Interviewer: What surface of the target does the binder cover?

Designer: The target is a YraN family protein from Litorivivens sp., possibly just one domain of it. The binder, a nanobody, covers one face of a helix, the neighbouring strands and loops, and the C-terminal tail. Every structure, gain, loss and tie here is a computational estimate, with nothing measured.

Interviewer: The target sequence is MARKVRIISRNFRSRFGEIDLIGYHRQELVFFEVRFRRHQHYGGAAMSVDRRKQQRLLKTAQFYLTANPDAQTKPCRFDVLAITLDNSQLEYTWYKAAFTATDIYPDAF

The starting nanobody, numbered sequentially rather than by an antibody scheme, is EVQLVESGGGLVQPGGSLRLSCAASGGTIFGSRVGWFRQAPGKEREFVAAILLSFRYTAYADSVKGRFTISADNSKNTAYLQMNSLKPEDTAVYYCAKATIYNPADWGQGTLVTVSS

Here is the predicted structure of the unmutated complex.
């Protein structure tokens, strides 16, 4: 793997939810959803984060940014990291920018 | 106490352009949703555009997609609405709003945009 992520927080919790990992990749602050799988599946729907989970992740990420002003200098994104344990070996699949909030709720105003 | 001041409204011909600004004071717009809403006489206030600054997520009402662009400059604590290809139907008072996950929105006083020949 050519580039590493510098992890800065693990299991960050808020009253809205939890973010598994937070780290820097190049010039971006990345919020990771980590998923463990017993067997390899083809991607698609199995890697989707449903809308409720997306909302909770977004609120928790915003809480993190409010509590950590030094993180405010870099653009942010959400990734999914799928980890499969197959024959006692860990396999990683990294889905960059796995979702974006497609709706910024007008009702949040 | 956060205060929002809109500017940049005025009279413009159909097909023209305007850029609205929303300057915030008393609090940062970082980590907030910042949005533009508009209200024409006799109508309910309607959503125009919003941005979530840290993620650079944007949303637009269908009636303005492709014509309007929302942006922000964190260093100036200011959000912008670039309005191109303006139509008479865009005539309204435009309001800036800022919301967090904890608080109701703060609203500006509005800036009038008139699109007329």
């Amino acid at each position: 793997m050519a580039r590493k992520v510098r992890i800065i927080s693990r299991n960050f919790r808020s009253r809205f939810g939890e973010i598994d990992l937070i780290g820097y990749h190049r010039q971006e602050l990345v919020f990771f959803e980590v998923r463990f799988r017993r067997h390899q599946h083809y991607g698609g729907a199995a890697m989707s984060v449903d809308r409720r989970k997306q909302q909770r992740l977004l609120k928790t990420a915003q809480f993190y940014l409010t509590a950590n002003p030094d993180a405010q200098t870099k653009p942010c994104r959400f990734d999914v990291l799928a980890i499969t344990l197959d024959n006692s070996q860990l396999e990683y699949t990294w889905y960059k920018a796995a979702f974006t909030a497609t709706d910024i709720y007008p009702d949040a105003f | 106490e956060v205060q929002l001041v809109e500017s940049g409204g005025g009279l413009v011909q159909p097909g023209g352009s305007l850029r609205l600004s929303c300057a915030a004071s008393g609090g940062t717009i970082f980590g907030s949703r910042v949005g533009w809403f508009r209200q024409a006489p006799g109508k309910e206030r309607e959503f125009v555009a919003a941005i979530l600054l840290s993620f650079r997520y944007t949303a637009y009402a269908d009636s303005v997609k492709g014509r309007f662009t929302i942006s922000a400059d964190n260093s100036k604590n200011t959000a912008y609405l670039q309005m191109n290809s303006l139509k008479p139907e865009d005539t309204a008072v435009y309001y800036c709003a800022k919301a967090t996950i904890y608080n109701p929105a703060d609203w500006g006083q509005g800036t009038l945009v008139t699109v007329s020949s």

That design is our reference until a mutant beats it. Take G31H+S54I+T58I. The backbones of binder Gly31 in CDR1 and Ser54 in CDR2 hydrogen-bond to target Gln62 and Cys76 respectively, while Thr58 grazes target Ile104. Does this weaken or strengthen the association?

Designer: It is predicted to weaken it, and no reliable binding pose emerges. Larger side chains may crowd those close backbone contacts, but I can't single out one swap.

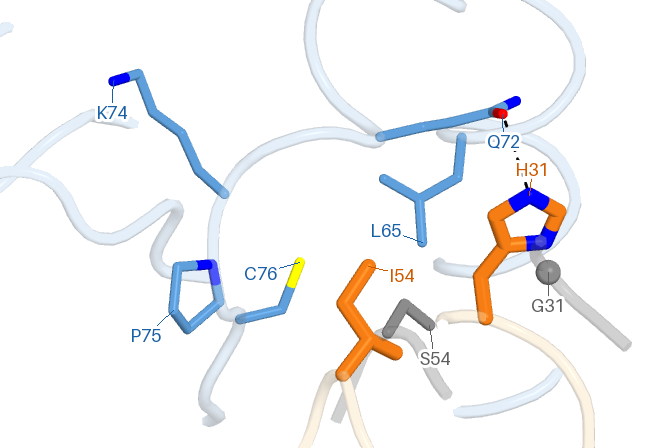
S54I and G31H near target Leu65, Gln72 and Cys76, with old side chains gray, new ones orange and target residues blue. In every panel, a dashed line is a polar contact in that particular model; the discussion ignores those that don't recur across predictions.

Interviewer: In F30Y+F55W, binder Phe30 starts against target Gln72, and Phe55 in CDR2 sits among target Phe31, Leu58, Ala61, Cys76, Arg77 and Phe78. Is it an upgrade?

Designer: No, a large predicted downgrade, with no dependable pose. Tryptophan may be too big for that mostly hydrophobic pocket, though Tyr30 could also be responsible.

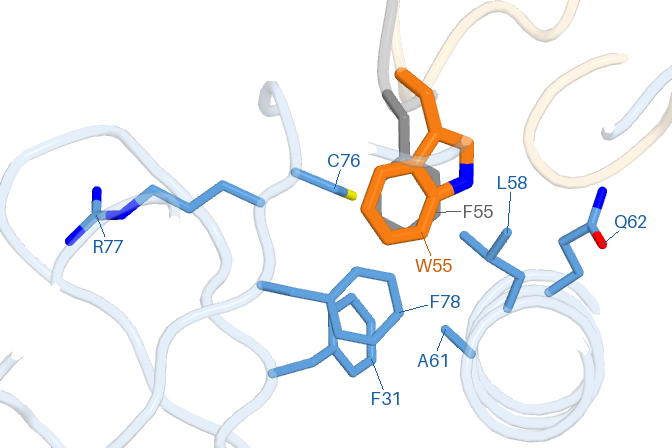
F55W beside target Phe31, Leu58, Ala61 and Phe78.

Interviewer: Now CDR3, where binder Ile101 touches target Phe16, Lys59 and Phe63, and Tyr102 touches target Arg15, Phe16 and Phe63. Would I regret ordering I101L+Y102F?

Designer: Not really; predicted binding is about the same, so the reference stays. Leu101 trades target Phe63 for Gln62, while Phe102 keeps its partners and adds target Thr66. Both swaps preserve hydrophobic bulk, which may be what this aromatic patch needs.

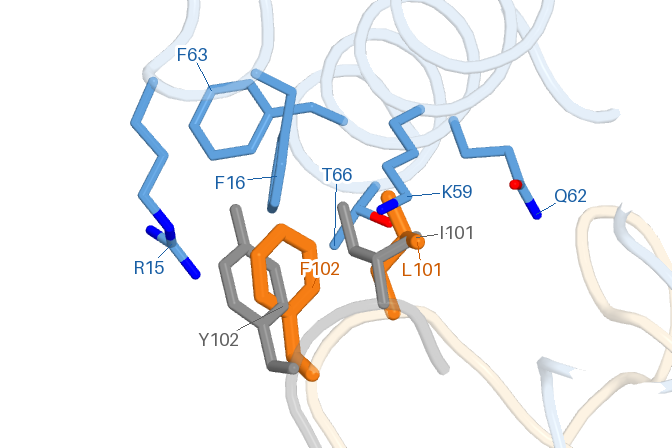
I101L and Y102F near target Arg15, Phe16, Lys59 and Phe63.

Interviewer: F30Y+S54Y changes the binder residues that contact target Gln72 and the Cys76 backbone. Does it raise, lower or preserve binding?

Designer: It lowers predicted binding sharply, leaving the placement uncertain. A ring at binder position 54 might obstruct the backbone pairing, but Tyr30 is again present.

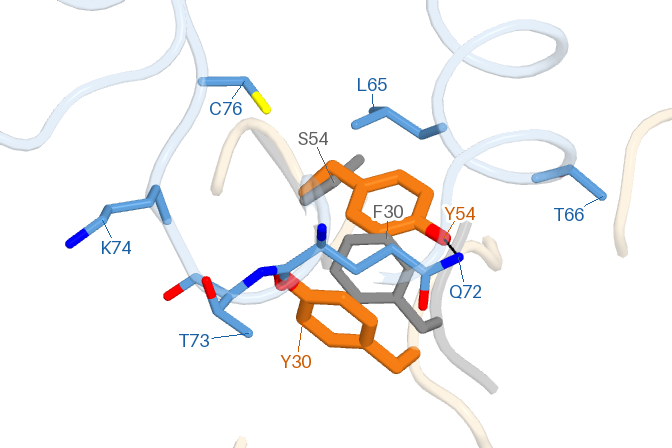
S54Y and F30Y near target Gln72, Lys74 and Cys76.

Interviewer: How does G31R+S54G look? Those binder positions make the backbone hydrogen bonds to target Gln62 and Cys76.

Designer: Very poor; modelled binding deteriorates greatly and no convincing pose is found. Arginine may be hard to accommodate, or glycine may loosen CDR2. Since both smaller and larger replacements for Ser54 appear in losing mutants, crowding alone is an incomplete explanation.

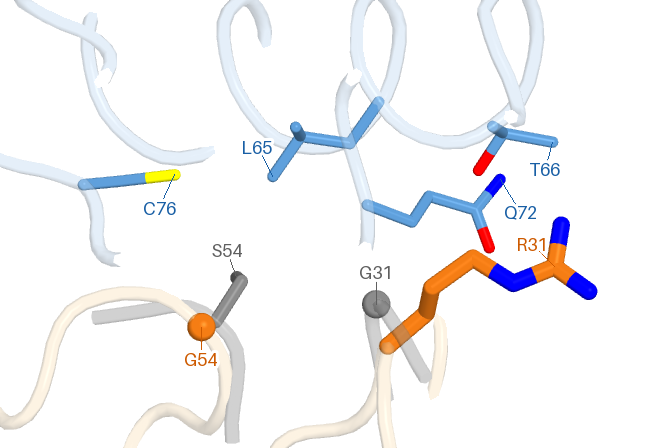
G31R and S54G near target Leu65, Thr66, Gln72 and Cys76.

Interviewer: Binder Phe30 lies against target Gln72, and Ala99 in CDR3 against the target's terminal Phe109. Does F30L+A99I weaken or strengthen the association?

Designer: It weakens it greatly in the prediction, without a trustworthy pose. Isoleucine may take up room that target Phe109 needs, or the loss of the ring may unsettle CDR1.

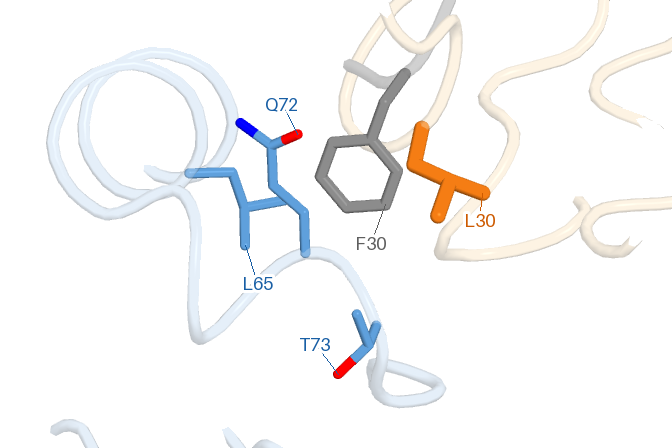
F30L near target Leu65, Gln72 and Thr73.

Interviewer: G31T+N103G alters binder Gly31, bonded to target Gln62, and Asn103 in CDR3, which has no lasting target contact. An upgrade?

Designer: Yes, a predicted upgrade, and it becomes the reference. Thr31 rests against target Leu65 and Gln72, while Gly103 makes no stable contact. Target Gln62 now hydrogen-bonds to binder Ser54 instead of Arg33, and binder Arg56 gains a salt bridge to target Glu28. Threonine plausibly fills space that glycine leaves empty, although Gly103 could help by reshaping its loop.

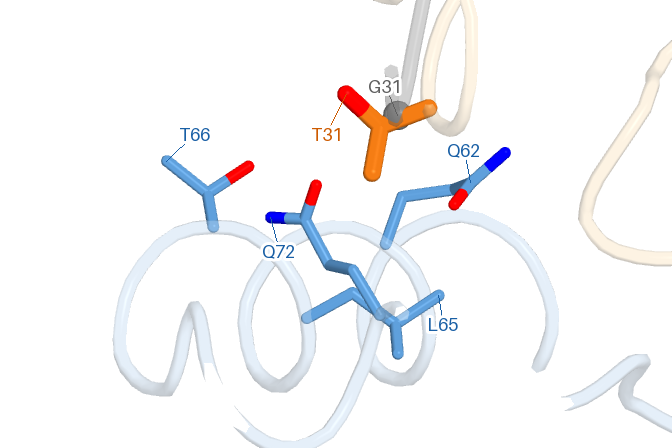
G31T beside target Gln62, Leu65, Thr66 and Gln72.

Interviewer: Would I regret F30P+V34I? In CDR1, Phe30 touches target Gln72 and Val34 only brushes target Phe109.

Designer: Probably; predicted binding gets far worse, and the model cannot place the binder confidently. Proline restricts the backbone and may distort the loop, though Ile34 could contribute.

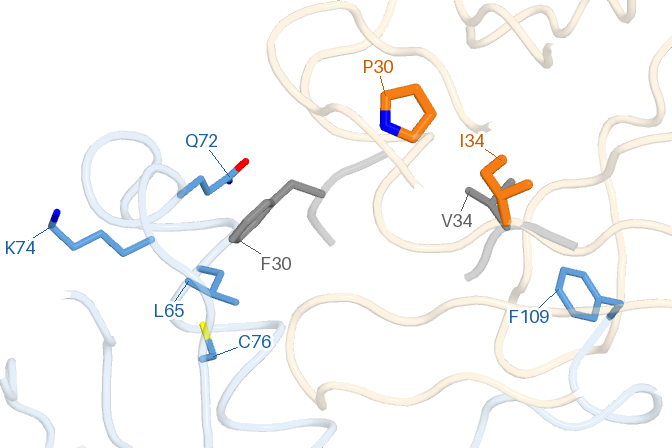
F30P and V34I overlaid on the reference pose, near target Leu65, Gln72 and Phe109.

Interviewer: Binder Thr31 touches target Leu65 and Gln72, and Ala97 at the base of CDR3 touches target Phe109. Does T31Q+A97I raise, lower or preserve binding?

Designer: The prediction is that it lowers it. Gln31 keeps those contacts and hydrogen-bonds to target Gln62 and the Gln72 backbone, and Ile97 still meets Phe109. However, CDR2 loses contacts with target Ala61, Gln62 and Pro75. Extra bulk against Phe109 may nudge the binder out of place.

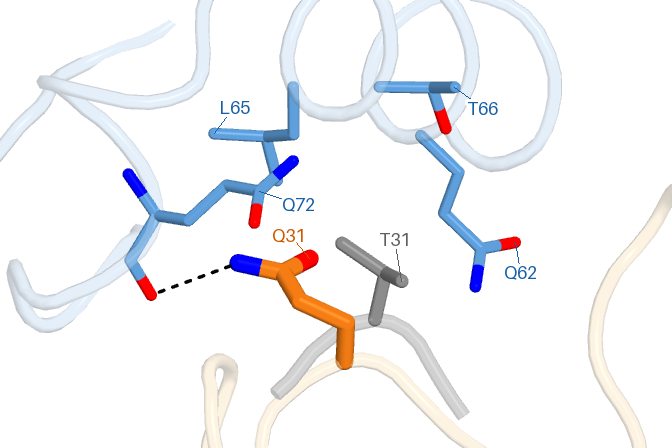
T31Q beside target Gln62, Leu65, Thr66 and Gln72.

Interviewer: Binder Leu52 in CDR2 lies against target Leu58 and Ile104, and in this reference Ile101 meets target Lys59 and Gln62. How does L52F+I101V look?

Designer: Poor; computed binding deteriorates. Phe52 trades target Ile104 for Gln62, and Val101 touches target Phe16, Gln62 and Phe63 but misses Lys59. Binder Ser54 loses its bond to Gln62, perhaps because the rigid ring intrudes there. Valine may also be too short.

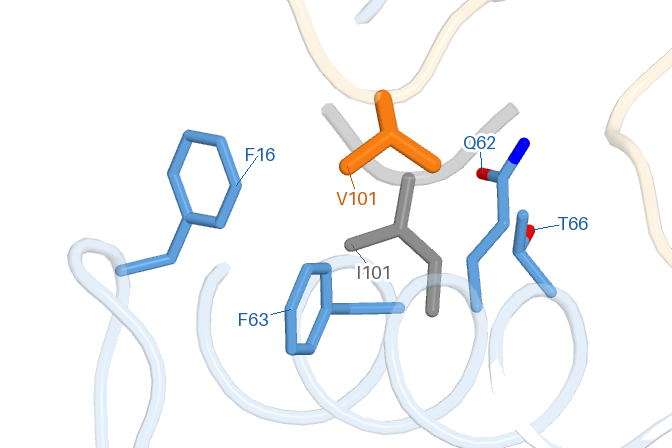
I101V near target Phe16, Gln62 and Phe63, with the old binder overlaid on the new pose.

Interviewer: Binder Leu53 in CDR2 has no regular partner, and Ile101 still meets target Lys59 and Gln62. Does L53W+I101L weaken or strengthen the association?

Designer: It is predicted to strengthen it, so both swaps enter the reference. Trp53 reaches target Thr73 and Lys74, and Leu101 spans target Phe16, Lys59, Gln62 and Phe63. The pose shifts: binder Phe55 gains target Leu65, Tyr57 bonds to the backbone of target Tyr105, and Phe30 leaves target Gln72, among other changes. Tryptophan's broad ring probably covers loop surface that leucine cannot reach, though neither swap is seen alone.

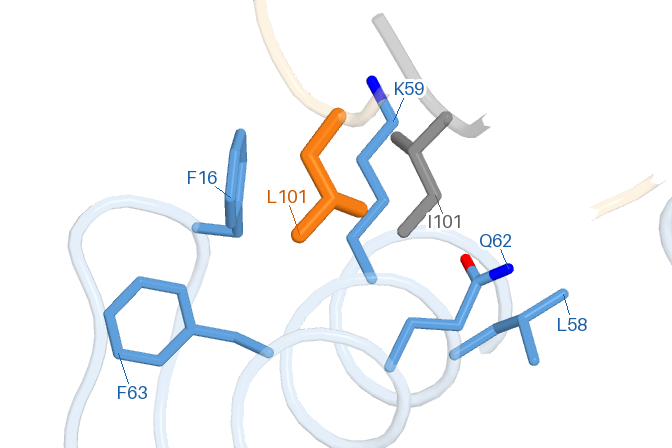
I101L among target Phe16, Lys59, Gln62 and Phe63.

Interviewer: Is T28S+F55L an upgrade? Binder Thr28 in CDR1 skims target Gln72, and Phe55 nestles among target Phe31, Leu58, Leu65, Cys76 and Phe78.

Designer: No, a steep predicted downgrade, with no credible pose. I suspect leucine underfills the pocket and loses the aromatic packing, since the accompanying swap alters only a marginal contact.

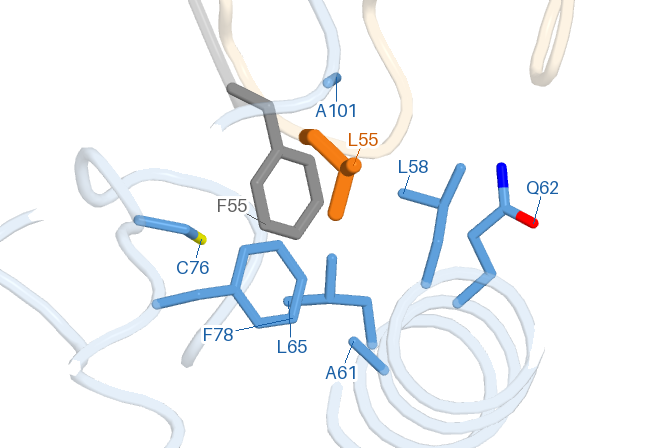
F55L near target Leu58, Leu65, Cys76 and Phe78.

Interviewer: Binder Leu101 and Tyr102 together cover target Arg15, Phe16, Lys59, Gln62 and Phe63. Would I regret L101N+Y102L?

Designer: Probably; binding is expected to get worse. Neither new residue holds on to the target. A polar amide and a smaller, nonaromatic side chain seem a poor match for the target's two phenylalanines.

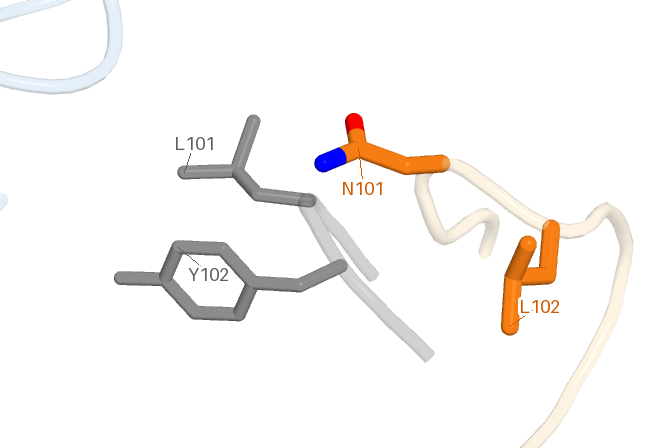
L101N and Y102L, with the old binder overlaid on the new pose and no target residues drawn.

Interviewer: Next is T31Q+L52M+R56K. Binder Thr31 contacts target Gln62, Leu65 and Gln72; Leu52 now only grazes target Leu58, Gln62 and Tyr105; Arg56 pairs with target Glu28. Is binding raised, lowered or preserved?

Designer: Raised, by the prediction, and all three swaps carry forward. Gln31 keeps target Gln62 and Leu65 and hydrogen-bonds to target Thr66. Met52 settles against target Leu58 and Tyr105, and Lys56 keeps the salt bridge while adding target Pro75. Binder Thr28 also bonds to target Gln72. Flexible methionine may suit the gap left by the shifted pose. T31Q also appears in the losing mutant with A97I, so its own contribution is unclear.

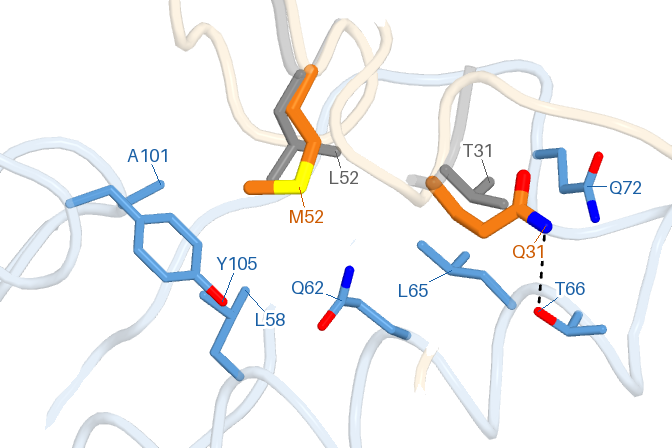
T31Q and L52M near target Leu58, Gln62, Thr66 and Tyr105.

Interviewer: Binder Trp53 covers target Thr73, Lys74 and Pro75, Lys56 meets target Glu28 and Pro75, and Ala99 touches target Phe109. How does W53L+K56R+A99S look?

Designer: Very poor; predicted binding drops a long way. Arg56 and Ser99 keep their predecessors' contacts, but Leu53 loses hold of the loop. Binder Phe55 also slips from target Gln62 and Leu65, and Tyr57 loses its bond to the backbone of target Asp107. Removing tryptophan is the likeliest cause, though a polar serine beside Phe109 may cost something too.

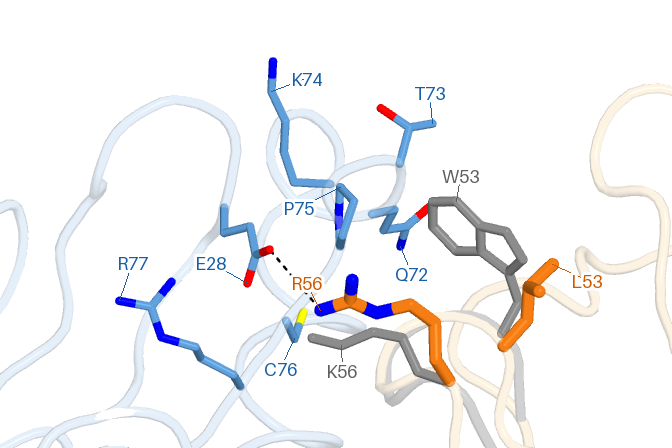
K56R and W53L near target Glu28, Thr73, Lys74 and Pro75.

Interviewer: Binder Arg33 in CDR1 lies against target Tyr105 and Phe109, Phe55 fills its pocket, and Tyr102 touches target Arg15 and Phe16. Does R33P+F55S+Y102R weaken or strengthen the association?

Designer: It weakens the modelled association severely, and no pose is convincing. Each swap has a plausible cost: proline disturbs the backbone, serine leaves the pocket unfilled, and arginine puts positive charge near target Arg15.

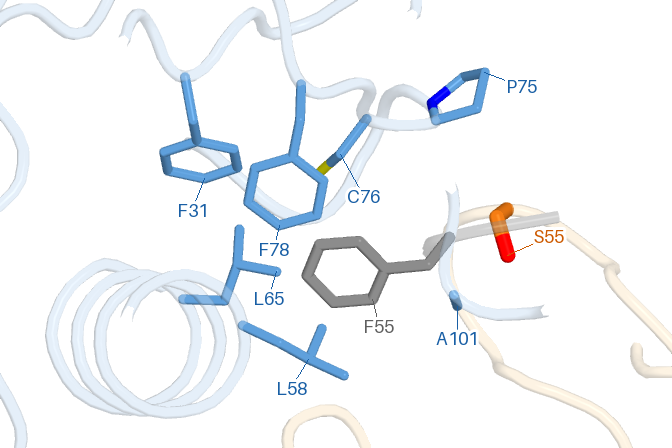
F55S overlaid on the reference pose, among target Phe31, Leu58, Leu65 and Phe78.

Interviewer: Is S32T+G103S an upgrade? Binder Ser32 in CDR1 only brushes target Gln62, and Gly103 has no persistent contact.

Designer: No, a predicted downgrade. Both positions engage the target much as before, while binder Ala50 gains target Phe109 and Tyr102 gains target Phe63. The contacts don't explain the loss.

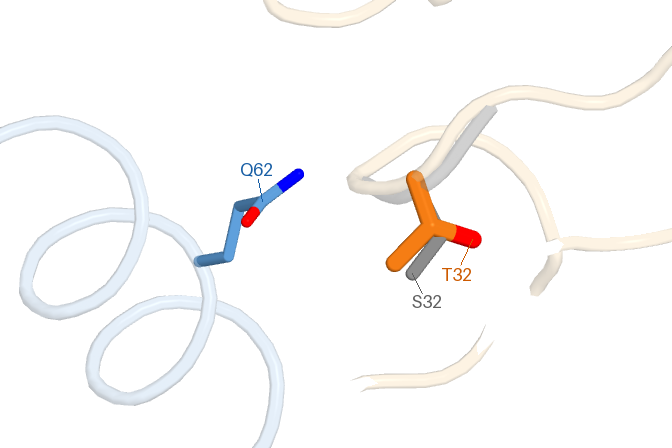
S32T beside target Gln62.

Interviewer: Would I regret F55G+A99S+L101F? Binder Phe55 occupies the pocket by target Phe78, Ala99 meets target Phe109, and Leu101 covers the patch around target Phe16 and Phe63.

Designer: Probably; predicted binding is far worse, with no reliable placement. Glycine would leave the pocket empty, which may be enough, so this says little about the other two swaps.

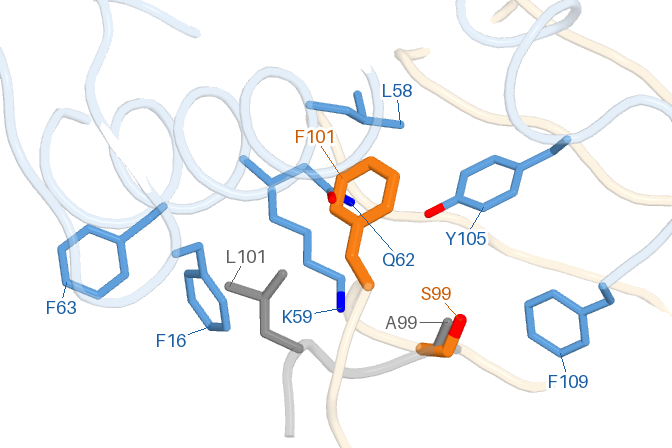
L101F and A99S overlaid on the reference pose, near target Phe16, Phe63 and Phe109.

Interviewer: Binder Ser32 skims target Gln62, Arg33 meets target Tyr105 and Phe109, and Leu101 sits on that same patch. Does S32H+R33G+L101S raise, lower or preserve binding?

Designer: It lowers computed binding greatly, and the pose is unresolved. Glycine and serine probably strip away packing at two separate sites, while histidine's effect can't be separated out.

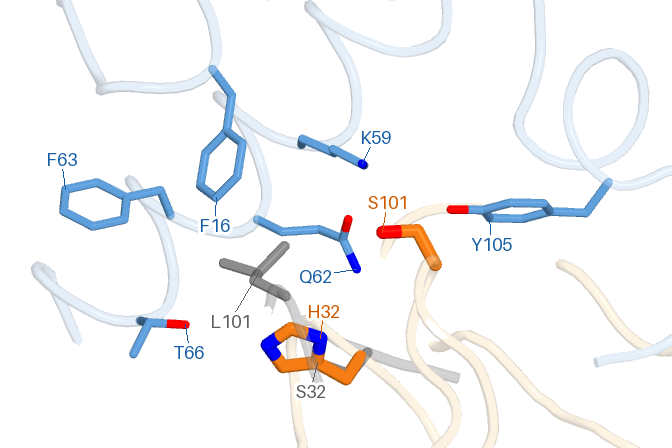
L101S and S32H overlaid on the reference pose, near target Phe16, Gln62 and Phe63.

Interviewer: Which design comes out best overall?

Designer: The one carrying G31Q+L52M+L53W+R56K+I101L+N103G. It is predicted to bind far better than the start, with a confidently modelled interface.

Its sequence is EVQLVESGGGLVQPGGSLRLSCAASGGTIFQSRVGWFRQAPGKEREFVAAIMWSFKYTAYADSVKGRFTISADNSKNTAYLQMNSLKPEDTAVYYCAKATLYGPADWGQGTLVTVSS

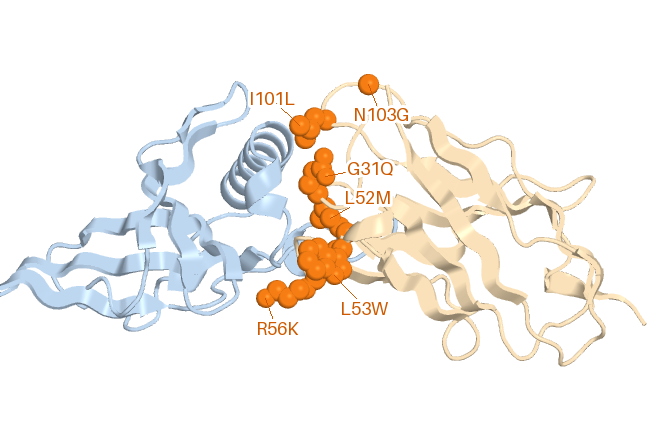
The final complex, with the target pale blue, the binder pale orange and side chains that differ from the start as orange spheres.

Interviewer: So what does this target want from a binder?

Designer: The predictions favor a CDR2 built around Phe55, in the pocket lined by target Phe31, Leu58, Leu65 and Phe78. Around it, they favor Ser54 pairing with the backbone of target Cys76, a broad ring at 53 over target Thr73 to Pro75, a flexible hydrophobe at 52, and a positive charge at 56 for target Glu28. Binder Tyr57 hydrogen-bonds to the backbone of the target's tail.

Elsewhere on the binder, they favor threonine or glutamine at 31 against the target helix, and leucine at 101 with an aromatic at 102 over target Phe16. Target Phe109 rests among binder Arg33, Phe37 and the small alanines at 97 and 99.

They argue against replacing binder Phe30, Ser54 or Phe55, enlarging those alanines, putting proline in CDR1, or making position 101 small and polar. Every mutant combines swaps, so each of these preferences is an inference.